The target was the DofA protein from Archangiaceae.

Target sequence: MFATATTTTTIPVAPPNFKTALINRVFFIRWEQPPSPQEIQLVTMRFRESYEAHRQQLCVVIVTGAKARVPNGDQRKALFKMLEDHRKYICELHLLMEGNELQHNLQRIIASAQLIVTRIYDSNYARLHKAPEDIAPFLTSRLKADGHRIIHDARLLGVFH

Starting nanobody, numbered sequentially rather than by an antibody scheme: EVQLVESGGGLVQPGGSLTLSCAASGSVSRIYNMAWYRQAPGKKRELVAEILRSGKAVYMDSVKGRFTISRDNAKNSVYLQMNSLRAEDTAVYYCAANVSLRDAGPADHWGQGTLVTVSS

In silico complex, binder last:
Amino acid sequence: MFATATTTTTIPVAPPNFKTALINRVFFIRWEQPPSPQEIQLVTMRFRESYEAHRQQLCVVIVTGAKARVPNGDQRKALFKMLEDHRKYICELHLLMEGNELQHNLQRIIASAQLIVTRIYDSNYARLHKAPEDIAPFLTSRLKADGHRIIHDARLLGVFH
Amino acid sequence: EVQLVESGGGLVQPGGSLTLSCAASGSVSRIYNMAWYRQAPGKKRELVAEILRSGKAVYMDSVKGRFTISRDNAKNSVYLQMNSLRAEDTAVYYCAANVSLRDAGPADHWGQGTLVTVSS
């Protein structure tokens, strides 16, 4: 049988694992779970196209949703490679992990991100934040733009929950 | 309002070929990116390929070399040429699009889907 039934149950659509947004010169990436290699390639393609549209370095904000699993070694290596491959196109990197600080997975994700920020990058380039609003002053300073408006608009687009 | 209509699905034998088409209509001035996603029964919807207005494209690894995405910007249409089809390619294929990269989820607009069945 090749045709669907005349009365079909809608196939449930799983929530998407990621969201991207470009507001001013800020490229936002939201992950609900650690991305697949395919998802990294898609986000990378959109980032590169966004860079080409501006012909200037972009600030990047990466948000991890509150229910994210801890990335495994291969996933961490792939995420780091993504960041290193694009380092010269990025003026500032901002990381935010959503969730309750009592969550076991969140504590492990934060510890991993802290190592990247402190041991591999410097604080003038990469920062870990507790709240989206903490990012706004850095965007204002870097972009000479209204950082709070940028963060507000990103929230309306669903980058932050 | 943007509407996406897929066509070209059907039954095909392993090793066969099939071309999917998707046309955007409605209140479109310019569509930035178009994509094909697929969902097999009991699986999550996954990206198959995305193509930007510039012509840049990305493919999932399992379809590289077998599938080709292309677009006609004047017609706001996207195509998926599928060659060397395998049973694991069986899925409902969805056309997807964003009208702006500046305000993009994974895809803001979705078609209803077209079934591709690869079976002997």
């Amino acid at each position: 049988m090749f045709a669907t039934a005349t009365t079909t149950t809608t196939i449930p659509v799983a929530p998407p694992n990621f969201k991207t947004a470009l507001i001013n010169r800020v490229f936002f990436i939201r992950w609900e779970q650690p991305p697949s290699p395919q998802e990294i390639q898609l986000v990378t393609m959109r980032f590169r196209e966004s860079y080409e549209a501006h012909r200037q370095q972009l600030c990047v904000v990466i948000v991890t949703g509150a229910k994210a699993r801890v990335p495994n070694g291969d996933q961490r290596k792939a995420l780091f490679k993504m960041l290193e491959d694009h380092r010269k196109y990025i003026c500032e990197l901002h990381l935010l992990m959503e969730g309750n600080e009592l969550q076991h997975n969140l504590q492990r994700i934060i510890a991993s991100a802290q190592l990247i920020v402190t041991r591999i990058y410097d604080s003038n380039y990469a920062r870990l934040h507790k709240a989206p609003e903490d990012i706004a002053p850095f965007l204002t300073s870097r972009l000479k733009a209204d950082g709070h408006r940028i963060i507000h608009d990103a929230r309306l687009l669903g980058v932050f929950h | 309002e943007v509407q996406l209509v897929e066509s070209g699905g059907g039954l095909v034998q392993p090793g066969g070929s099939l071309t999917l088409s998707c046309a955007a209509s409605g209140s479109v001035s310019r569509i930035y990116n178009m994509a094909w996603y697929r969902q097999a029964p009991g699986k999550k919807r996954e990206l198959v390929a995305e193509i930007l207005r510039s012509g840049k494209a990305v493919y999932m690894d399992s379809v590289k070399g077998r599938f080709t995405i292309s677009r006609d910007n004047a017609k706001n249409s996207v195509y998926l040429q599928m060659n060397s089809l395998r049973a694991e390619d069986t899925a409902v294929y969805y056309c997807a699009a964003n009208v702006s990269l500046r305000d993009a989820g994974p895809a803001d607009h979705w078609g209803q889907g077209t079934l591709v069945t690869v079976s002997s």

Every structure described here was predicted, and every effect reflects a computed assessment of the interface rather than a measurement.

The first design, L52G+K56S+D103N, altered two binder loops. In CDR2, Leu52 had rested against the target's helical residues Met45 and Glu49, and Lys56 had formed a salt bridge with that glutamate. In CDR3, Asp103 had lain against target Leu157. The predicted effect was strongly positive, and this became the working design. The nanobody shifted, with Gly52 only grazing Met45 and Glu49, Ser56 meeting Met45, and Asn103 staying on Leu157, while binder Leu101 left target Ser50. Smaller CDR2 side chains may have let it sit better against the helix, although this design could not separate the three swaps.

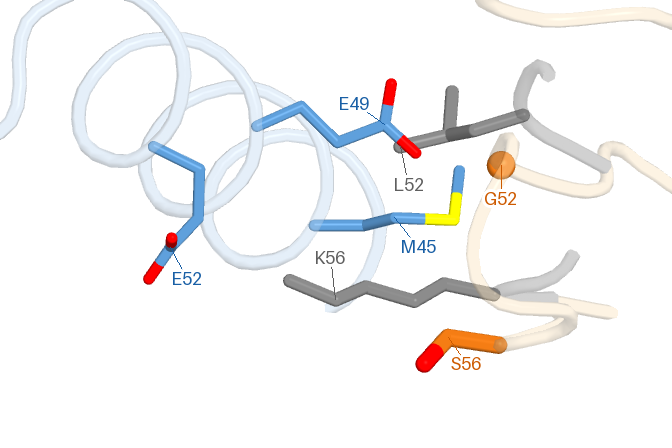
L52G and K56S near target Met45, Glu49 and Glu52, with old side chains in gray, new ones in orange and target residues in blue. In every panel, a dashed line is a polar contact in that particular model; the text follows the consensus of the predictions, so the two can differ.

G52N+S54G+N103G replaced the binder's Gly52, which grazed target Met45 and Glu49, Ser54, which just reached Glu49, and Asn103, which lay on Leu157. A large negative effect was predicted. The variant could not be placed on the target with confidence, so crowding at position 52 remained only one possible cause.

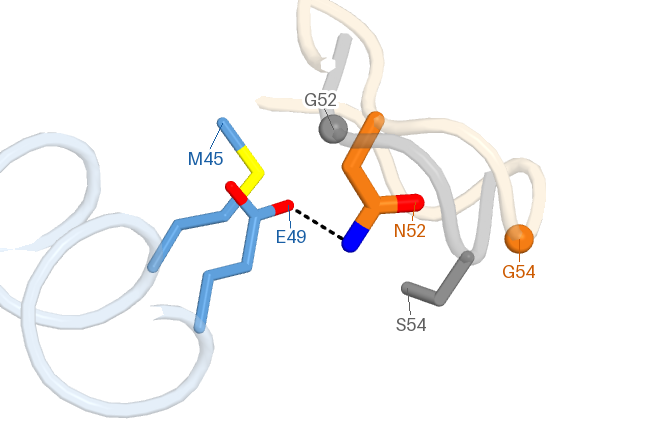
G52N and S54G beside target Met45 and Glu49.

L101I changed a CDR3 leucine that held target Leu22, a strand residue, through both side-chain packing and a hydrogen bond between backbones. The predicted effect was negative, and leucine was retained. Ile101 kept both interactions, so the contacts did not explain the result. Isoleucine branches closer to the backbone, which may have made it a less comfortable fit.

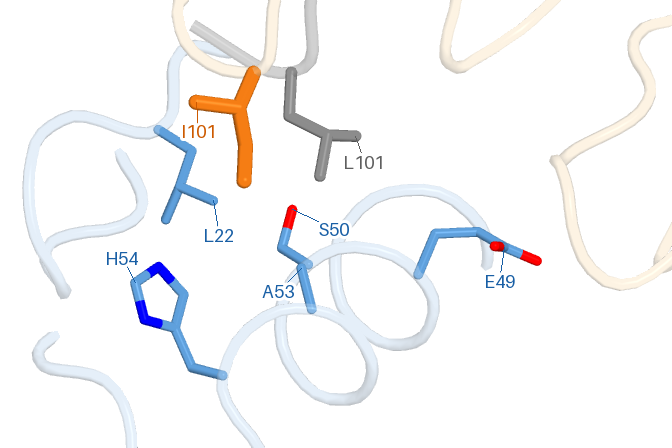
L101I among target Leu22, Glu49, Ser50, Ala53 and His54.

S54D put a negative charge in CDR2, where the serine had made only glancing contact with target Glu49. Its predicted effect was positive, and the swap entered the working design. Asp54 had no consistent target partner, but the binder's Arg53 and Leu101 now lay against Glu49, and its framework Trp110 met target Val13. The benefit was probably indirect, perhaps arising from a change in how the loop sat.

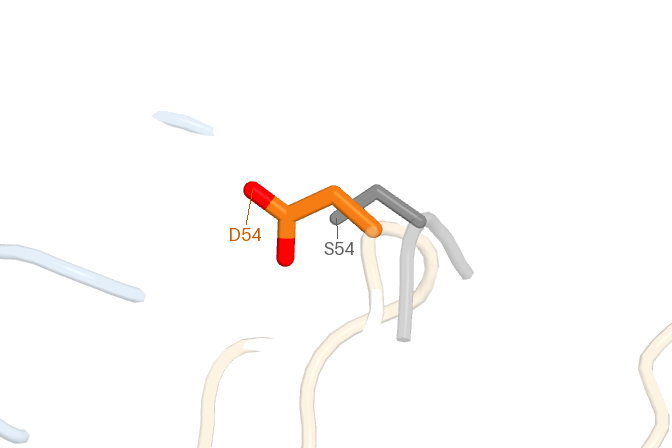
S54D, with no target residue near enough to be drawn.

L101I was then tried with Asp54 present, where the leucine touched target Glu49 as well as packing against Leu22 and bonding to its backbone. Here the predicted effect was strongly negative. No reliable binding arrangement emerged, suggesting that this version of the interface depended more closely on the shape of leucine.

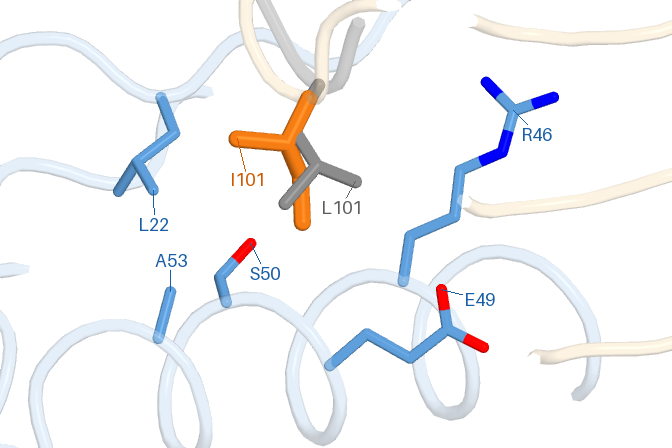
L101I with target Leu22, Arg46, Glu49, Ser50 and Ala53.

In CDR1, Y32H exchanged a tyrosine that skimmed target Glu49 for a smaller, polar ring. The predicted effect was essentially neutral, and the working design kept tyrosine. His32 lay against Glu49 and hydrogen-bonded to it, and the backbone of binder Pro106 gained a bond to target Arg46, but binder Glu50 lost contact with target Met45. These changes may have offset one another.

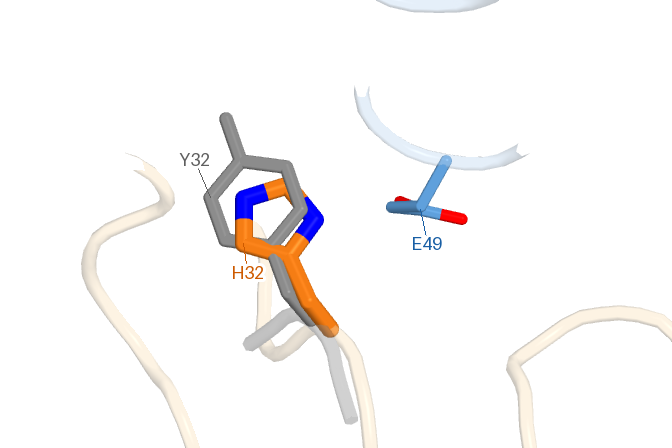
Y32H next to target Glu49.

G52L restored the starting leucine where the binder's glycine lay just within reach of target Met45 and Glu49. The effect was predicted to be negative and large. Leu52 rested on Met45 and the nanobody moved. In CDR3, Gly105 and Pro106 gained backbone bonds to target Arg46, and Pro106 reached target Pro16. However, binder Glu50, Arg53 and Met60 lost their packing against target Met45, Glu49 and Gln38, respectively. Bulk at position 52 apparently disturbed the fit along the helix, which suggested that glycine had contributed to the gain in the first design.

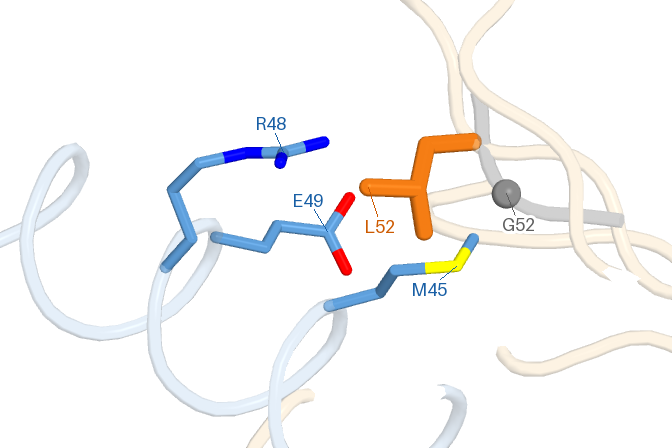
G52L beside target Met45, Arg48 and Glu49.

I51Y+V58T+A104L enlarged two binder residues with marginal contacts, Ile51 near target Met45 and Ala104 near target Thr20. It also introduced a hydroxyl in place of a methyl on Val58, which sat against target Gln38, Gln41 and Leu42. Together the swaps had a strongly negative predicted effect, and the modelled complex was too uncertain to interpret. Either the added bulk or the added polarity could have been responsible.

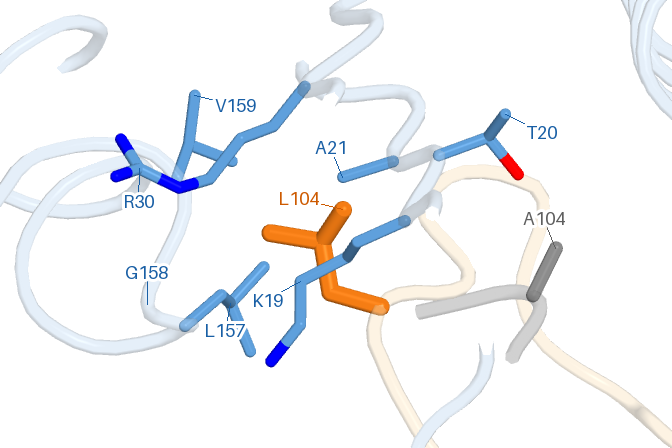
A104L, with the variant overlaid on the earlier pose, near target Lys19, Thr20, Ala21, Arg30, Leu157, Gly158 and Val159.

R102G removed the CDR3 side chain that formed a salt bridge with target Asp153. The prediction showed a large negative effect. Gly102 made backbone hydrogen bonds to target Thr20 and Ala21, while binder Leu101 lost its backbone bond to Leu22. Besides giving up the charge pair, the flexible glycine probably allowed the loop to pair with the strand in a less favorable way.

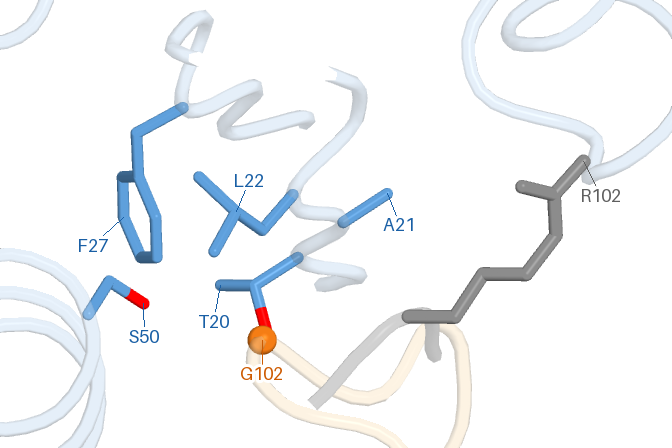
R102G, with the old binder overlaid on the new pose, near target Thr20, Ala21, Leu22, Phe27 and Ser50.

A107M lengthened a CDR3 residue that had no persistent contact with the target. The predicted effect was positive, and Met107 was carried into the working design. The methionine only brushed target Arg46, but binder Asn103 and the Gly105 backbone both gained hydrogen bonds to that arginine. Binder Pro106 also settled against target Pro16, while Arg53 lost its packing against target Glu49. Methionine may have supported a loop shape that gathered polar groups around Arg46.

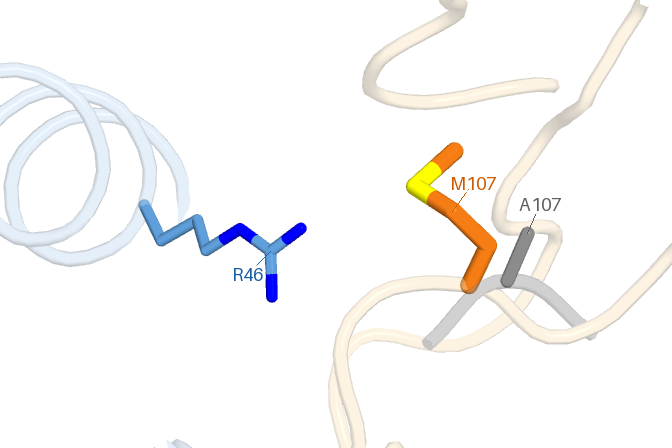
A107M close to target Arg46.

L101H placed a polar ring where the binder's leucine bonded to the backbone of target Leu22 and lay against Leu22 and Glu49. This had a strongly negative predicted effect. His101 rested on target Ala53 instead, and binder Ala104 rearranged its contacts at target Thr20 and Ala21. The binder's Asn103 also lost its bond to Arg46, and Met60 left Gln38. Histidine seemed unable to replace leucine as a nonpolar anchor for the loop.

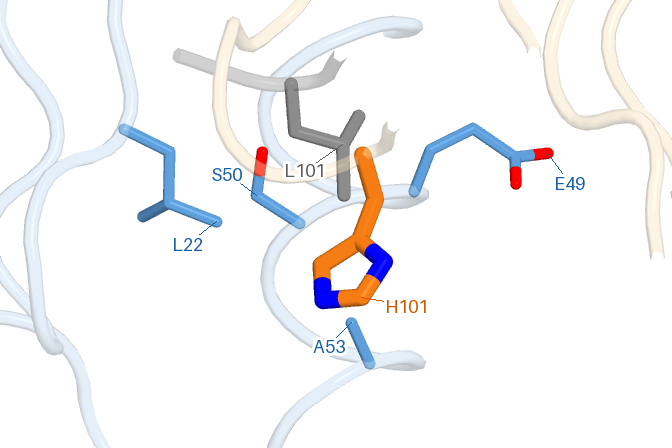
L101H among target Leu22, Glu49, Ser50 and Ala53.

With N103Y, an aromatic side chain replaced the CDR3 amide that hydrogen-bonded to target Arg46. The predicted effect was negative. Tyr103 lay against target Lys19 and Leu157, but neither it nor binder Gly105 bonded to Arg46. The new packing apparently did not compensate for those polar interactions.

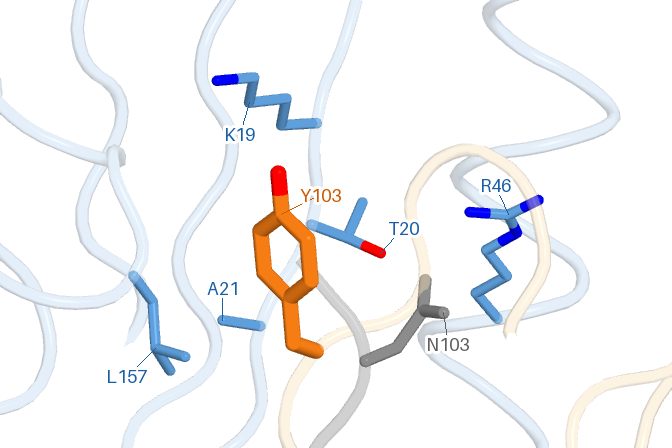
N103Y with target Lys19, Thr20, Ala21, Arg46 and Leu157.

L101Y substituted a large ring for the binder leucine that spanned target Leu22 and Glu49. A strongly negative effect was predicted. Tyr101 preserved both contacts and the backbone bond, yet binder Asn103 and Gly105 lost their bonds to target Arg46, and Met60 parted from target Gln38. The ring was probably accommodated at the expense of the fit elsewhere.

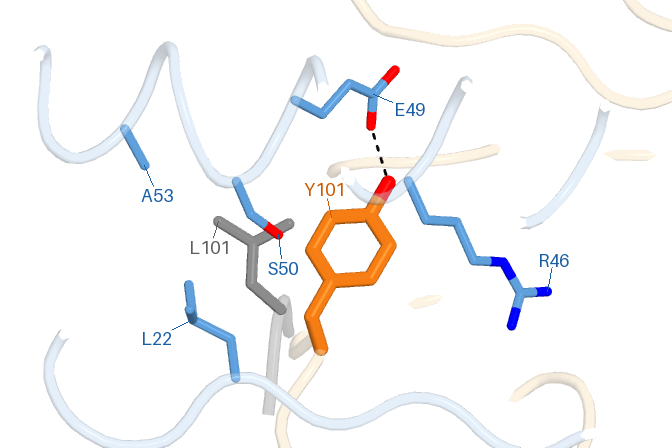
L101Y among target Leu22, Arg46, Glu49, Ser50 and Ala53.

N98D gave a negative charge to a CDR3 position in faint contact with target Arg46. The predicted effect was large and negative. Despite their opposite charges, Asp98 still only skirted Arg46. Binder Arg53 gained packing and a salt bridge with target Glu49, but Asn103 lost its bond to Arg46 and Pro106 left target Pro16. The charge may have unsettled CDR3 without finding a partner of its own.

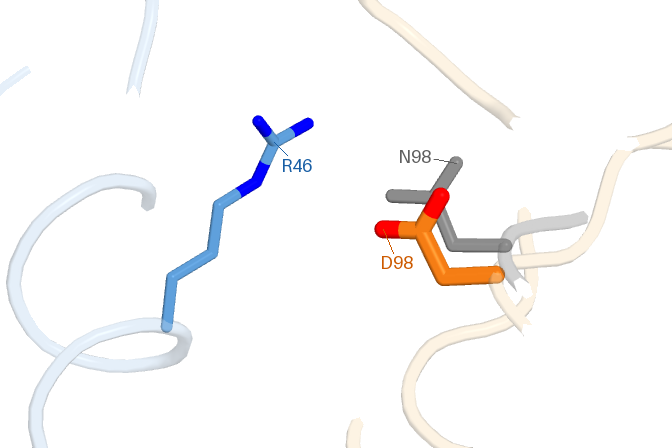
N98D near target Arg46.

V58E replaced the CDR2 valine nestled against target Gln38, Gln41, Leu42 and Met45. Its effect was predicted to be strongly negative, and no dependable placement of the nanobody was found. A longer, charged side chain probably suited the nonpolar surface of Leu42 and Met45 poorly, since burying a carboxylate costs it its interactions with water.

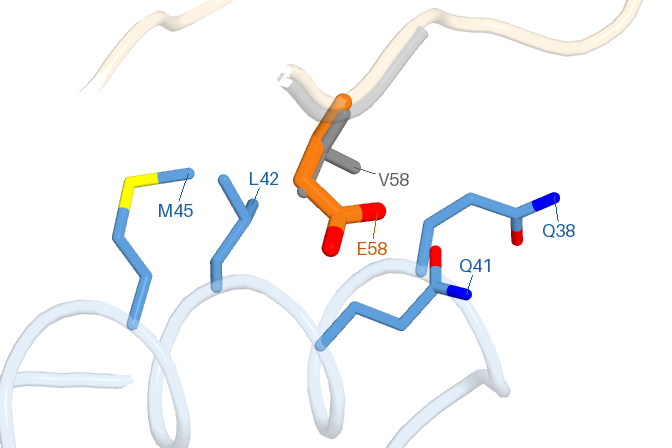
V58E, with the variant overlaid on the earlier pose, beside target Gln38, Gln41, Leu42 and Met45.

E50I+L101H+R102E involved both CDR2 and CDR3. Binder Glu50 had lain against target Leu42 and Met45 while forming a salt bridge with Arg46, Leu101 had held target Leu22 and Glu49, and Arg102 had paired with target Asp153. The combined predicted effect was strongly negative, with no trustworthy model of the complex. Both salt bridges had lost their binder partners, but L101H had been costly alone, so the share of each swap was unclear.

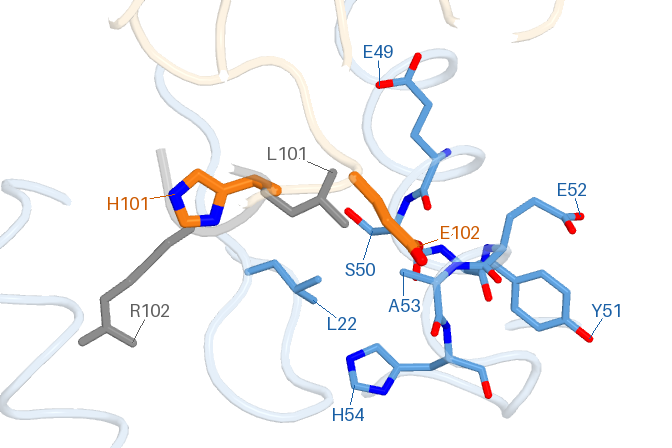
R102E and L101H, with the variant overlaid on the earlier pose, near target Leu22 and the stretch from Glu49 to His54.

L101V shortened the binder side chain that reached both Leu22 and Glu49 of the target. The prediction gave a large negative effect. Val101 still touched Leu22 but lacked the backbone bond and the Glu49 contact. Binder Val58 and Met60 also withdrew from target Gln38, and Asn103 lost its bond to Arg46. Taken with the isoleucine, histidine and tyrosine variants, this suggested that the site needed leucine's particular length and branching, beyond hydrophobicity alone.

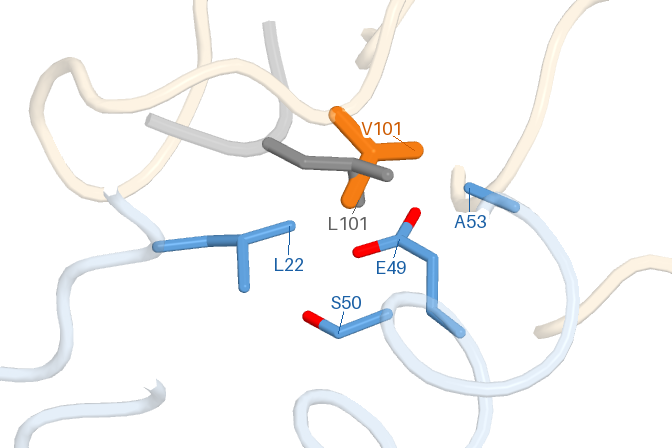
L101V among target Leu22, Glu49, Ser50 and Ala53.

V58L+L101F+N103V enlarged binder Val58, seated on the target helix around Leu42, and Leu101, seated on Leu22 and Glu49. It also removed the Asn103 amide that bonded to target Arg46. The predicted effect was strongly negative, and the binding position was left unresolved. Crowding and the missing hydrogen bond were plausible causes that could not be told apart.

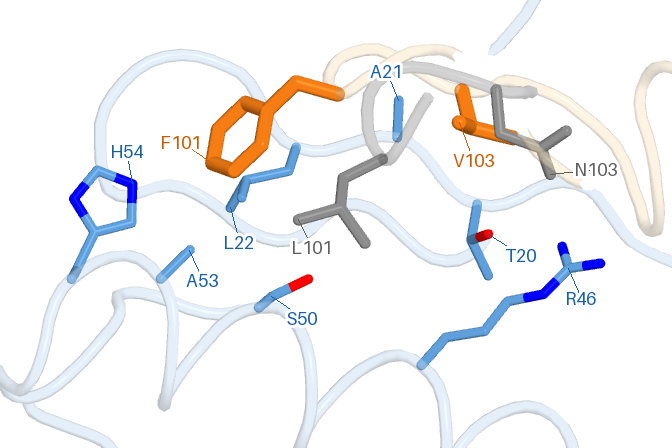
L101F and N103V, with the variant overlaid on the earlier pose, near target Thr20, Ala21, Leu22, Arg46, Ser50, Ala53 and His54.

The best design of the series was therefore L52G+S54D+K56S+D103N+A107M. Relative to the start, its predicted effect was strongly positive, and its interface was modelled with confidence.

Final sequence: EVQLVESGGGLVQPGGSLTLSCAASGSVSRIYNMAWYRQAPGKKRELVAEIGRDGSAVYMDSVKGRFTISRDNAKNSVYLQMNSLRAEDTAVYYCAANVSLRNAGPMDHWGQGTLVTVSS

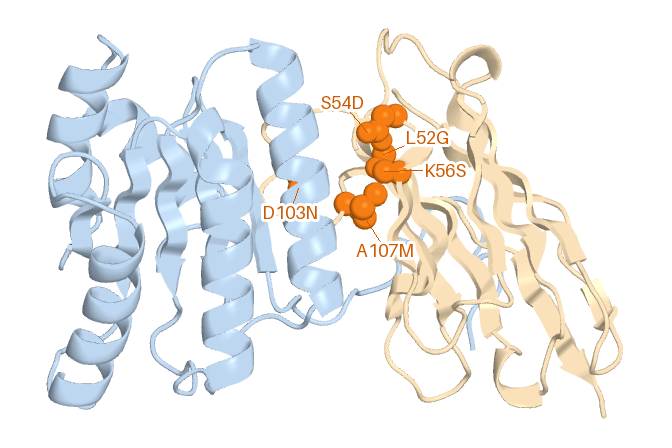
The whole final complex, with the target in pale blue, the binder in pale orange and the side chains that differ from the start as orange spheres.

Along the target helix from Gln38 to Glu49, the predictions favored a compact binder surface. The small, nonpolar Val58 sat on Leu42 and Met45, and the acidic Glu50 shared that patch while pairing with target Arg46. Glycine was preferred to leucine at binder position 52, and aspartate to serine at 54, whereas Ser56 was never tested alone. The framework extended the interface, with Leu47 on target Leu42, Met60 and Asp61 at Gln38, and Lys44, Arg45 and Trp110 on the target loop bearing Val13 and Ala14.

In CDR3, the predictions favored leucine at 101 against target Leu22, arginine at 102 opposite Asp153, and backbone pairing of Leu101 and Ala104 with the target strand. They also favored hydrogen bonds to target Arg46 from a small polar Asn103 and the backbones of Gly105 and Pro106, probably supported by Met107. The changes to avoid, by these predictions, were bulk at binder position 52, negative charge at 58 or 98, rings or β-branched side chains at 101, glycine at 102 and tyrosine at 103, even where such a swap brought new contacts of its own.